# Side-chain recognition between a minibinder and a DUF6952 protein

The target was a DUF6952 family protein from Hymenobacter, and the sequence used may represent a single domain.

Target sequence: MQIPVITHLVETQSLASLQAAEVALLAGRPPAIDVPGADAAEQLTHVLVAQRWRHYMQAHGTGIAAARRAFAQRIRTWVGEQR

Its site was largely helical and mixed nonpolar residues, including Leu25, Leu44, Leu48, Ile75 and Trp78, with charged ones such as Glu22, Arg52 and Arg74. The binder was a helical miniprotein of 94 residues.

Starting binder: NILRKLIKKAIRKVIRIFKDYEPLKETLKELKKLLDKVENDEIDDEELREELSRILSKLVFKFYREGKKSSSSEKALLKLIEINAKIDEIFDEN

The predicted pose of the binder on its target:
């Protein structure tokens, strides 16, 4: 998974386009948009994270940088909970 | 090595969450094998990054395609995605 790929998808694709790509990948079909990834699994991961960033942006009225920070902060919290 | 400690903790948590999830059983065996290599210091950082990213993406794909979605299953999936992203970020910093 590559953060620059996710950033580019959020910047260039609508939520509807990302959702259509998810459906195509799960059906074993090539997505209509260009989704970088070594295989369908990496492509799906990029699309799913991009969708979550867009949902965050809409729910909080924020830009992509805030969504990326919130995503990174959740990882830090989860790691801190490990023993 | 702090990075290795975090990765081992993440792998163990993933295995524990999905241990009884039949559709992921084979891919979890790959993850357990990777954990053994990390515990025995049999893998370098670049190879570890590549293998972990591949296996986690495969888990995500199989979970979405074959798994029954629930609130707790979705949380576990999101944590897999978040771990993968953090690992890539840590490797890019170093």
């Amino acid at each position: 998974m590559q953060i620059p790929v996710i950033t580019h998808l959020v910047e260039t694709q609508s939520l509807a386009s990302l959702q259509a790509a998810e459906v195509a990948l799960l059906a074993g079909r090539p997505p209509a948009i260009d989704v970088p990834g070594a295989d369908a699994a990496e492509q799906l991961t990029h699309v799913l994270v991009a969708q979550r960033w867009r949902h965050y942006m809409q729910a909080h009225g924020t830009g992509i940088a805030a969504a990326r920070r919130a995503f990174a902060q959740r990882i830090r919290t989860w790691v801190g909970e490990q023993r | 090595n702090i990075l290795r400690k975090l990765i081992k903790k993440a792998i163990r948590k993933v295995i524990r969450i999905f241990k009884d999830y039949e559709p992921l059983k084979e891919t979890l065996k790959e993850l357990k094998k990777l954990l053994d290599k990390v515990e025995n210091d049999e893998i370098d950082d670049e190879e570890l990054r590549e293998e972990l990213s591949r296996i986690l993406s495969k888990l995500v794909f199989k979970f979405y395609r074959e798994g029954k979605k629930s609130s707790s299953s979705e949380k576990a999936l999101l944590k897999l995605i978040e771990i993968n992203a953090k690992i890539d970020e840590i490797f890019d910093e170093n």

All structures and binding effects described here were computed, and none was measured. Each variant was made from and compared with the best design so far, called the parent. The first parent, the starting binder, could not be placed reliably on the target.

## 1. L6S

The edit L6S, in binder helix 1, left predicted binding essentially unchanged and was not kept. Serine replaced a nonpolar side chain with a small polar one, but neither design had a dependable pose from which to read contacts.

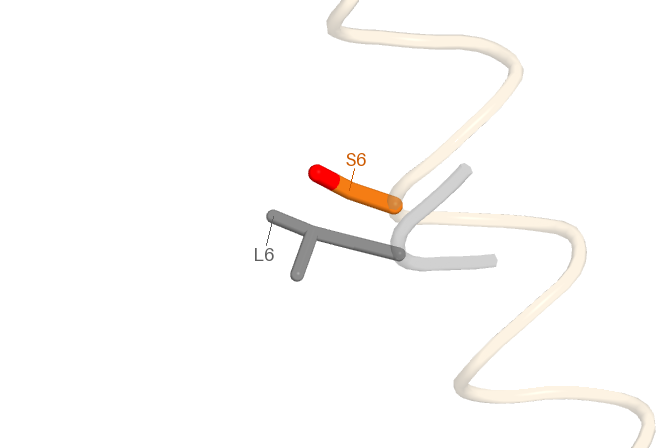
L6S, with the old binder overlaid on the new pose, the old side chain gray and the new orange; target residues, blue in close-ups, are too distant to appear. These views use one predicted model apiece and draw its polar contacts as dashes; the text follows the consensus of the predictions, so the two can differ.

## 2. R65I, L78K and A85K

Combining R65I in helix 3 with L78K and A85K in helix 4 gave a poorer predicted binder, and the parent stayed. The edits removed a positive charge from one helix and put lysines at nonpolar positions on the other. With the pose still uncertain, contacts could not explain the decline.

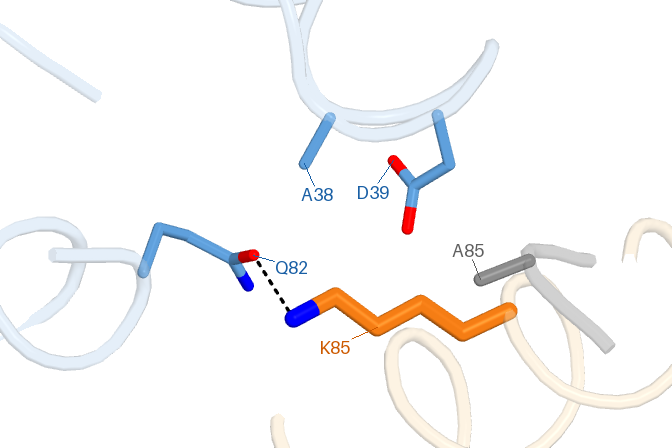
A85K, with the old binder overlaid on the new pose, beside target Ala38, Asp39 and Gln82.

## 3. K9R, Y64T and K86R

With K9R, Y64T and K86R, predicted binding was far stronger, and this variant became the parent. A credible pose now emerged. In binder helix 1, Arg9 lay against target Val79 and hydrogen-bonded to its backbone. Thr64, in binder helix 3, met target Leu26 and Leu44, while Arg86, in binder helix 4, rested on target Ile75 and Arg76 despite the latter's like charge.

The compact threonine may have fitted the target's leucines better than tyrosine, but no edit was tested alone, so the gain belonged to the set.

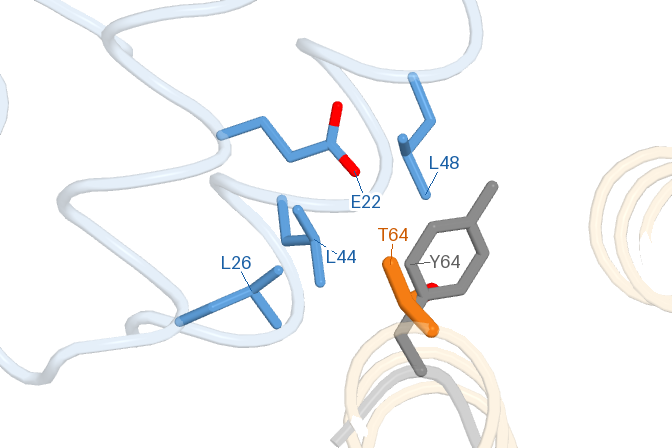
Y64T among target Glu22, Leu26, Leu44 and Leu48.

## 4. V60W

V60W, in helix 3, was predicted to impair binding severely and was discarded. The binder's valine had only grazed target Leu44, Thr45 and Leu48, and with tryptophan the complex lost its defined arrangement. There was probably too little room for an indole ring: light contact need not imply an empty pocket.

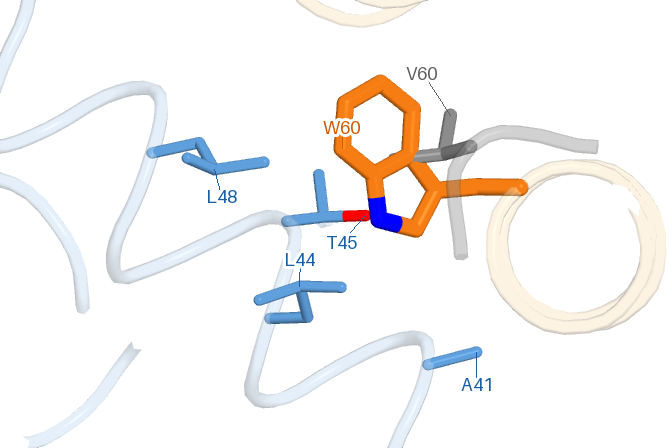
V60W beside target Ala41, Leu44, Thr45 and Leu48.

## 5. L6Q, I7V and E46K

The variant carrying L6Q and I7V in helix 1 and E46K in helix 3 ranked about level with the parent, which was retained. Binder Leu6 had leaned on target Glu81, whereas glutamine found no lasting partner. Binder positions 7 and 46 had none before or after. Binder Arg9 also lost its hydrogen bond and packing with target Val79, suggesting that these helix 1 contacts were dispensable.

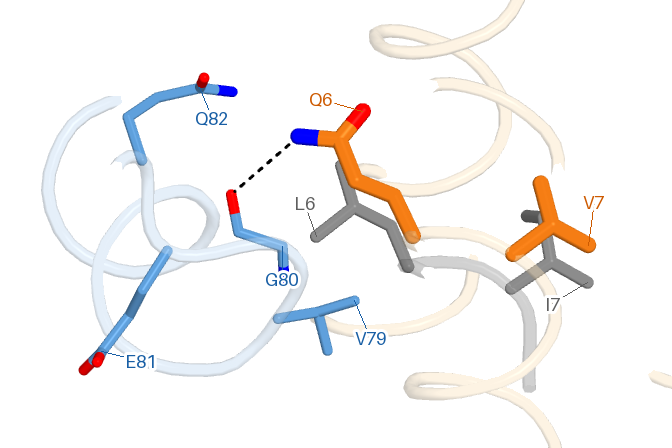
L6Q and I7V with target Val79, Gly80, Glu81 and Gln82.

## 6. I81V

Predicted binding was much weaker after I81V in helix 4, so isoleucine stayed. It had sat against target Leu48, while valine, one carbon smaller, merely brushed target Met1, Thr45, Leu48 and Val49. Binder Phe61 also lost contact with target Leu25. The isoleucine's extra reach apparently helped to seat the neighbouring helix as well as its own.

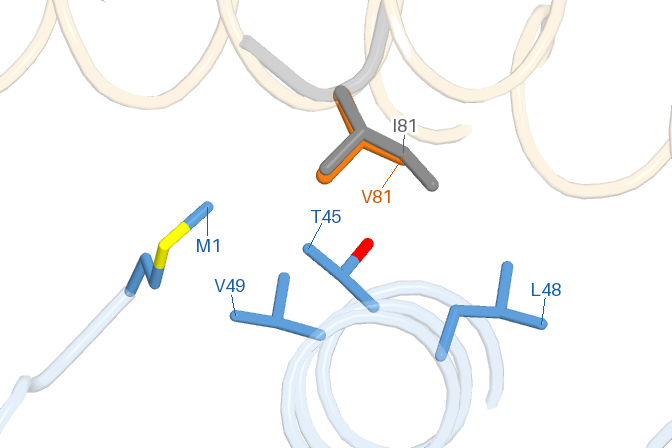
I81V with target Met1, Thr45, Leu48 and Val49.

## 7. S57Q, R86L and E89R

Together, S57Q in helix 3 and R86L and E89R in helix 4 ranked far worse and were dropped. In the parent, Ser57 had contacted target Ala41, Arg86 had lain against target Ile75 and Arg76, and Glu89 had skimmed that same pair. No trustworthy pose remained. Crowding by glutamine, loss of the arginine's packing, or repulsion between binder Arg89 and target Arg76 could each have contributed.

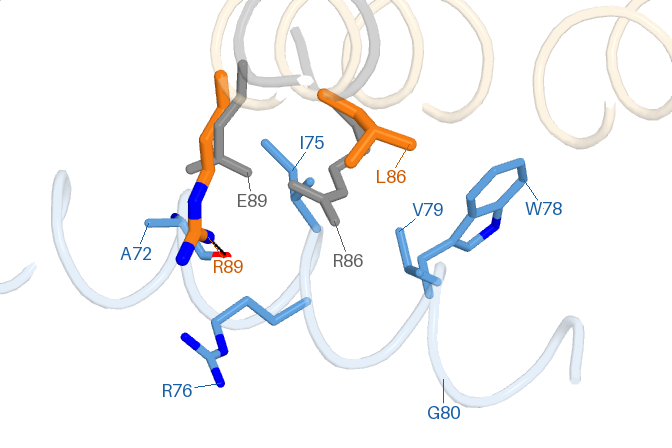
R86L and E89R near target Ile75, Arg76, Trp78 and Val79.

## 8. E82R

The charge reversal E82R, in helix 4, was predicted to diminish binding sharply and was rejected. Binder Glu82 had formed a salt bridge with target Arg74 and a hydrogen bond to target Trp78, packing against both and against target Ile75. Arginine lay against target Phe71, Arg74 and Ile75, but put a positive charge beside Arg74, the likely cause of the decline.

Elsewhere, binder Lys13 gained a hydrogen bond to the backbone of target Trp78, and binder Arg9 let go of target Val79.

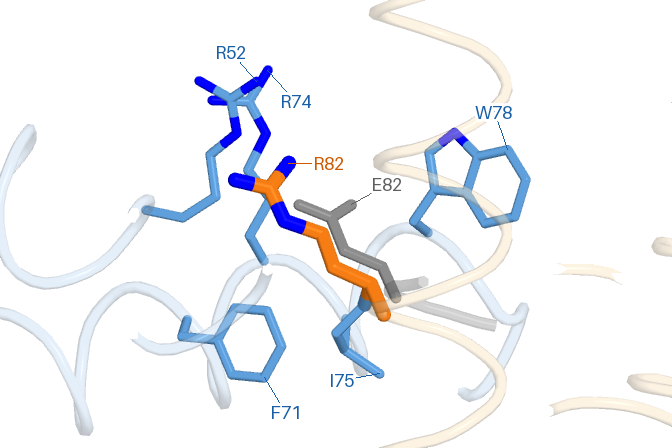
E82R among target Arg52, Phe71, Arg74, Ile75 and Trp78.

## 9. E82D

At the same position, E82D produced a better predicted binder and was carried forward. Aspartate kept the packing against target Arg74, Ile75 and Trp78 and formed salt bridges with both Arg52 and Arg74 of the target, although the hydrogen bond to Trp78 was absent from this model. The shorter side chain seemed to hold its carboxylate where both arginines could share it.

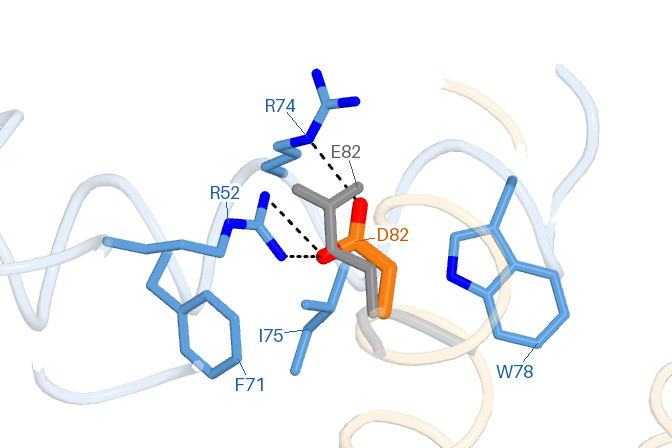
E82D among target Arg52, Phe71, Arg74, Ile75 and Trp78.

## 10. F61Y

F61Y, in helix 3, ranked worse and was not adopted. Binder Phe61 had covered a nonpolar patch of target Leu25, Leu26, Ala40, Ala41 and Leu44. Tyrosine hydrogen-bonded to the backbone of Leu25 but gave up the packing against Leu25 and Leu26. The new bond presumably did not repay the lost contact and the cost of taking a hydroxyl out of water.

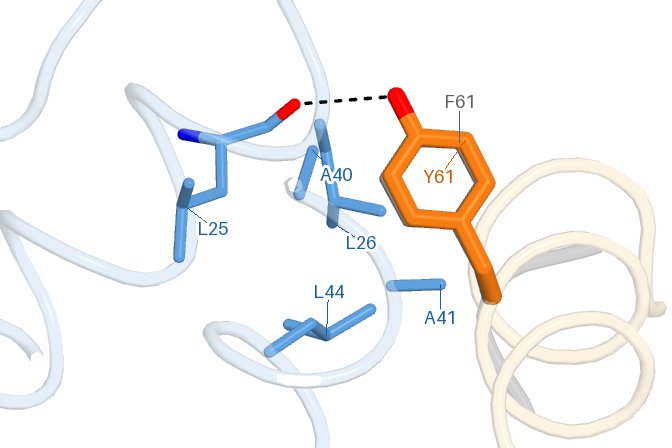
F61Y with target Leu25, Leu26, Ala40, Ala41 and Leu44.

## 11. F61L

The F61L variant was a far poorer predicted binder, and phenylalanine remained. Of the same target patch, leucine reached only Ala41 and Leu44. A new hydrogen bond from binder Arg65 to the backbone of target Leu26 did not make up the difference. Taken with F61Y, this suggested a preference for a broad ring without a polar tip.

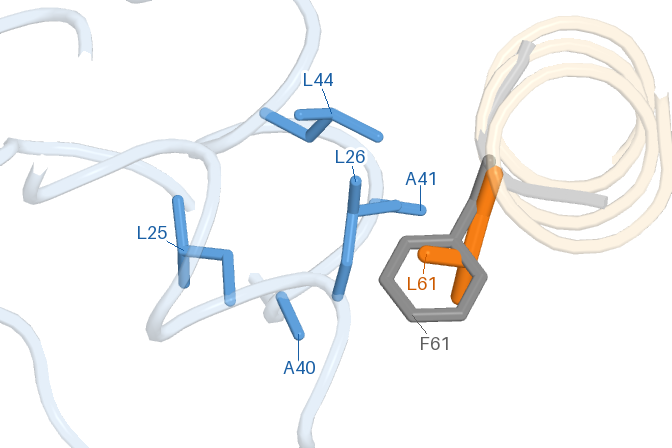
F61L with target Leu25, Leu26, Ala40, Ala41 and Leu44.

## 12. I81K, R86Q and E93Y

The helix 4 edits I81K, R86Q and E93Y greatly weakened predicted binding and were set aside. The parent's Ile81 had met target Leu48, its Arg86 had spanned target Ile75, Arg76 and Val79, and its Glu93 had just reached target Arg76. The variant could not be positioned with confidence. A charged lysine facing Leu48 was a plausible cause, given the sensitivity seen with I81V, but the effects were not separated.

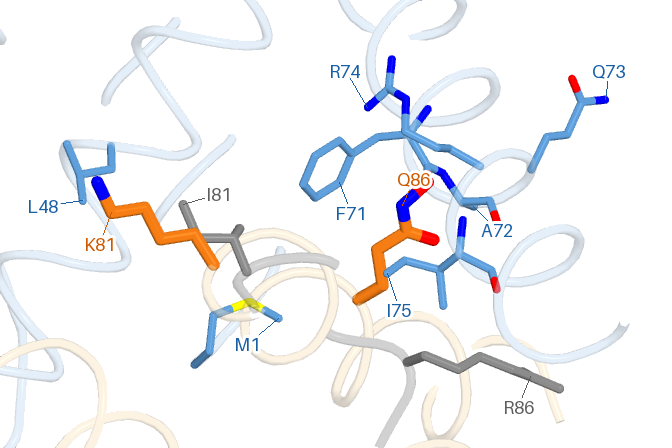
R86Q and I81K with target residues including Met1, Leu48, Phe71 and Ile75.

## 13. N84Y

N84Y, in helix 4, was predicted to boost binding and joined the parent. Binder Asn84 had contacted only target Met1. Tyrosine kept that contact, hydrogen-bonded to the Met1 backbone and extended to target Thr45, while binder Leu6 lost its packing against target Val79. Unlike F61Y, this edit added a hydrogen bond while widening the local packing, which probably explained the gain.

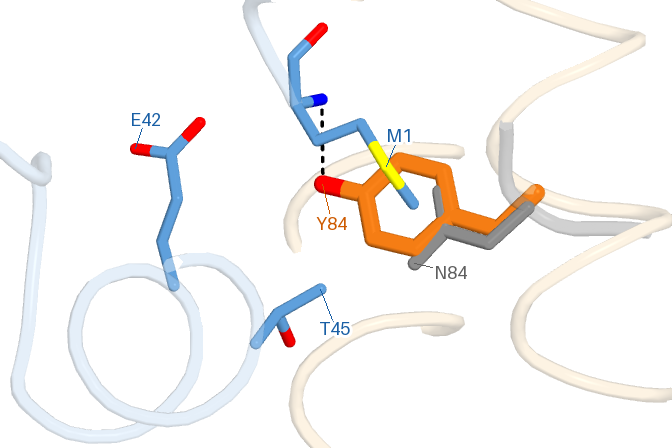
N84Y beside target Met1, Glu42 and Thr45.

## 14. K68R

The loop edit K68R made no appreciable difference to predicted binding and was not retained. Binder Lys68 had lacked a persistent partner on the target, whereas arginine formed a salt bridge with target Glu22. An ion pair made from a loop may gain little once desolvation and lost mobility are paid for.

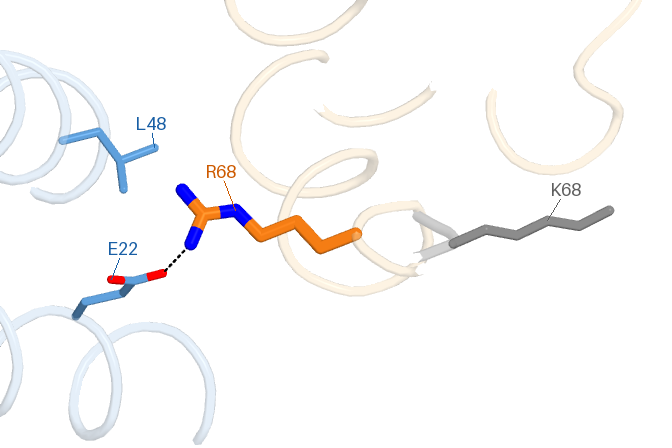
K68R with target Glu22 and Leu48.

## 15. K69R

With K69R, next along the loop, the design ranked about the same, and the parent stood. Here too, arginine paired with target Glu22 where lysine had made no stable contact. This target glutamate thus appeared easy to reach but of little value as a salt-bridge partner.

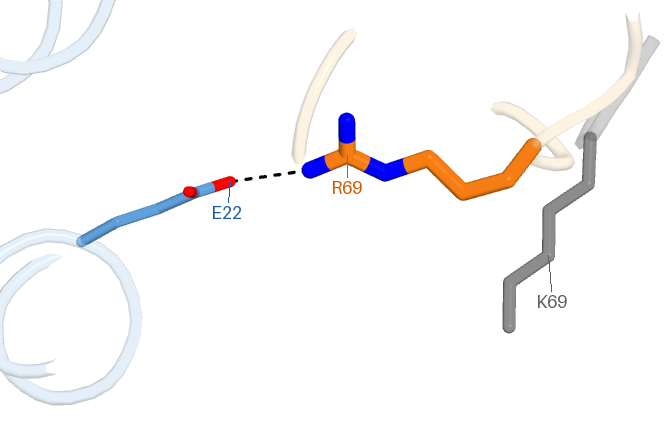
K69R with target Glu22.

## 16. K13R, Y84W and R86Y

Predicted binding fell steeply when K13R in helix 1 was combined with Y84W and R86Y in helix 4, and none was kept. Binder Arg13 settled against target Trp78, where lysine had only brushed Trp78 and Val79. Binder Trp84 still covered target Met1 and Thr45 but lacked tyrosine's hydrogen bond to the Met1 backbone.

Binder Tyr86 retained target Ile75 and Val79 but lost contact with target Arg76, and the like-charge pairing disappeared. The missing hydrogen bond or packing may have outweighed that relief, though no single edit could be blamed.

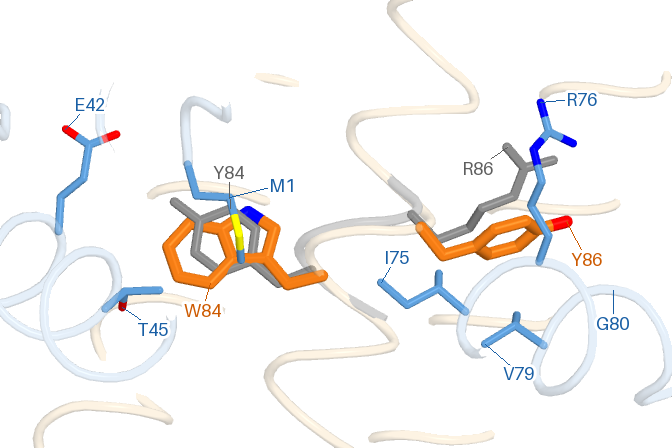
R86Y and Y84W with target residues including Met1, Thr45, Ile75, Arg76 and Val79.

## The final design and the target's preferences

The best design was variant 13, carrying K9R, Y64T, E82D, N84Y and K86R. It ranked far better than the start and had a confidently predicted interface.

Final binder: NILRKLIKRAIRKVIRIFKDYEPLKETLKELKKLLDKVENDEIDDEELREELSRILSKLVFKFTREGKKSSSSEKALLKLIDIYARIDEIFDEN

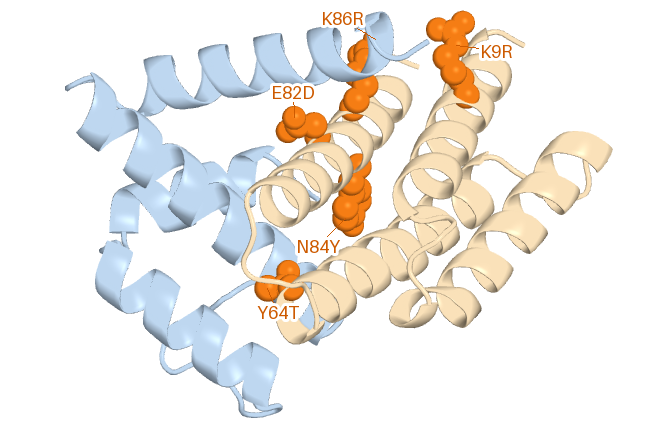
The final complex, with the target pale blue, the binder pale orange and side chains that differ from the start as orange spheres.

The predictions favored an interface carried by binder helices 3 and 4. On helix 3, they preferred phenylalanine at position 61, spread over the target's nonpolar patch around Leu25 and Leu44. Small residues, binder Ser57 and Thr64, flanked it, though neither was tested alone.

On helix 4, they favored isoleucine at 81 against target Leu48, a short acidic side chain at 82 between target Arg52 and Arg74, and tyrosine at 84 against target Met1 and Thr45. In the final model, binder Asp82 also hydrogen-bonded to target Trp78, binder Asp88 to the backbone of target Met1, and binder Glu89 paired with target Arg76. Binder Leu78, Ala85 and Arg86 added packing. Every variant that replaced one of these three ranked worse, though always with other edits present.

The predictions disfavored tryptophan's bulk at binder position 60, a hydroxyl or a smaller side chain at 61, shortening at 81 and positive charge at 82. Salt bridges from the binder loop to target Glu22 brought no evident benefit, and new polar contacts appeared most useful within the main interface, where they preserved the existing nonpolar fit.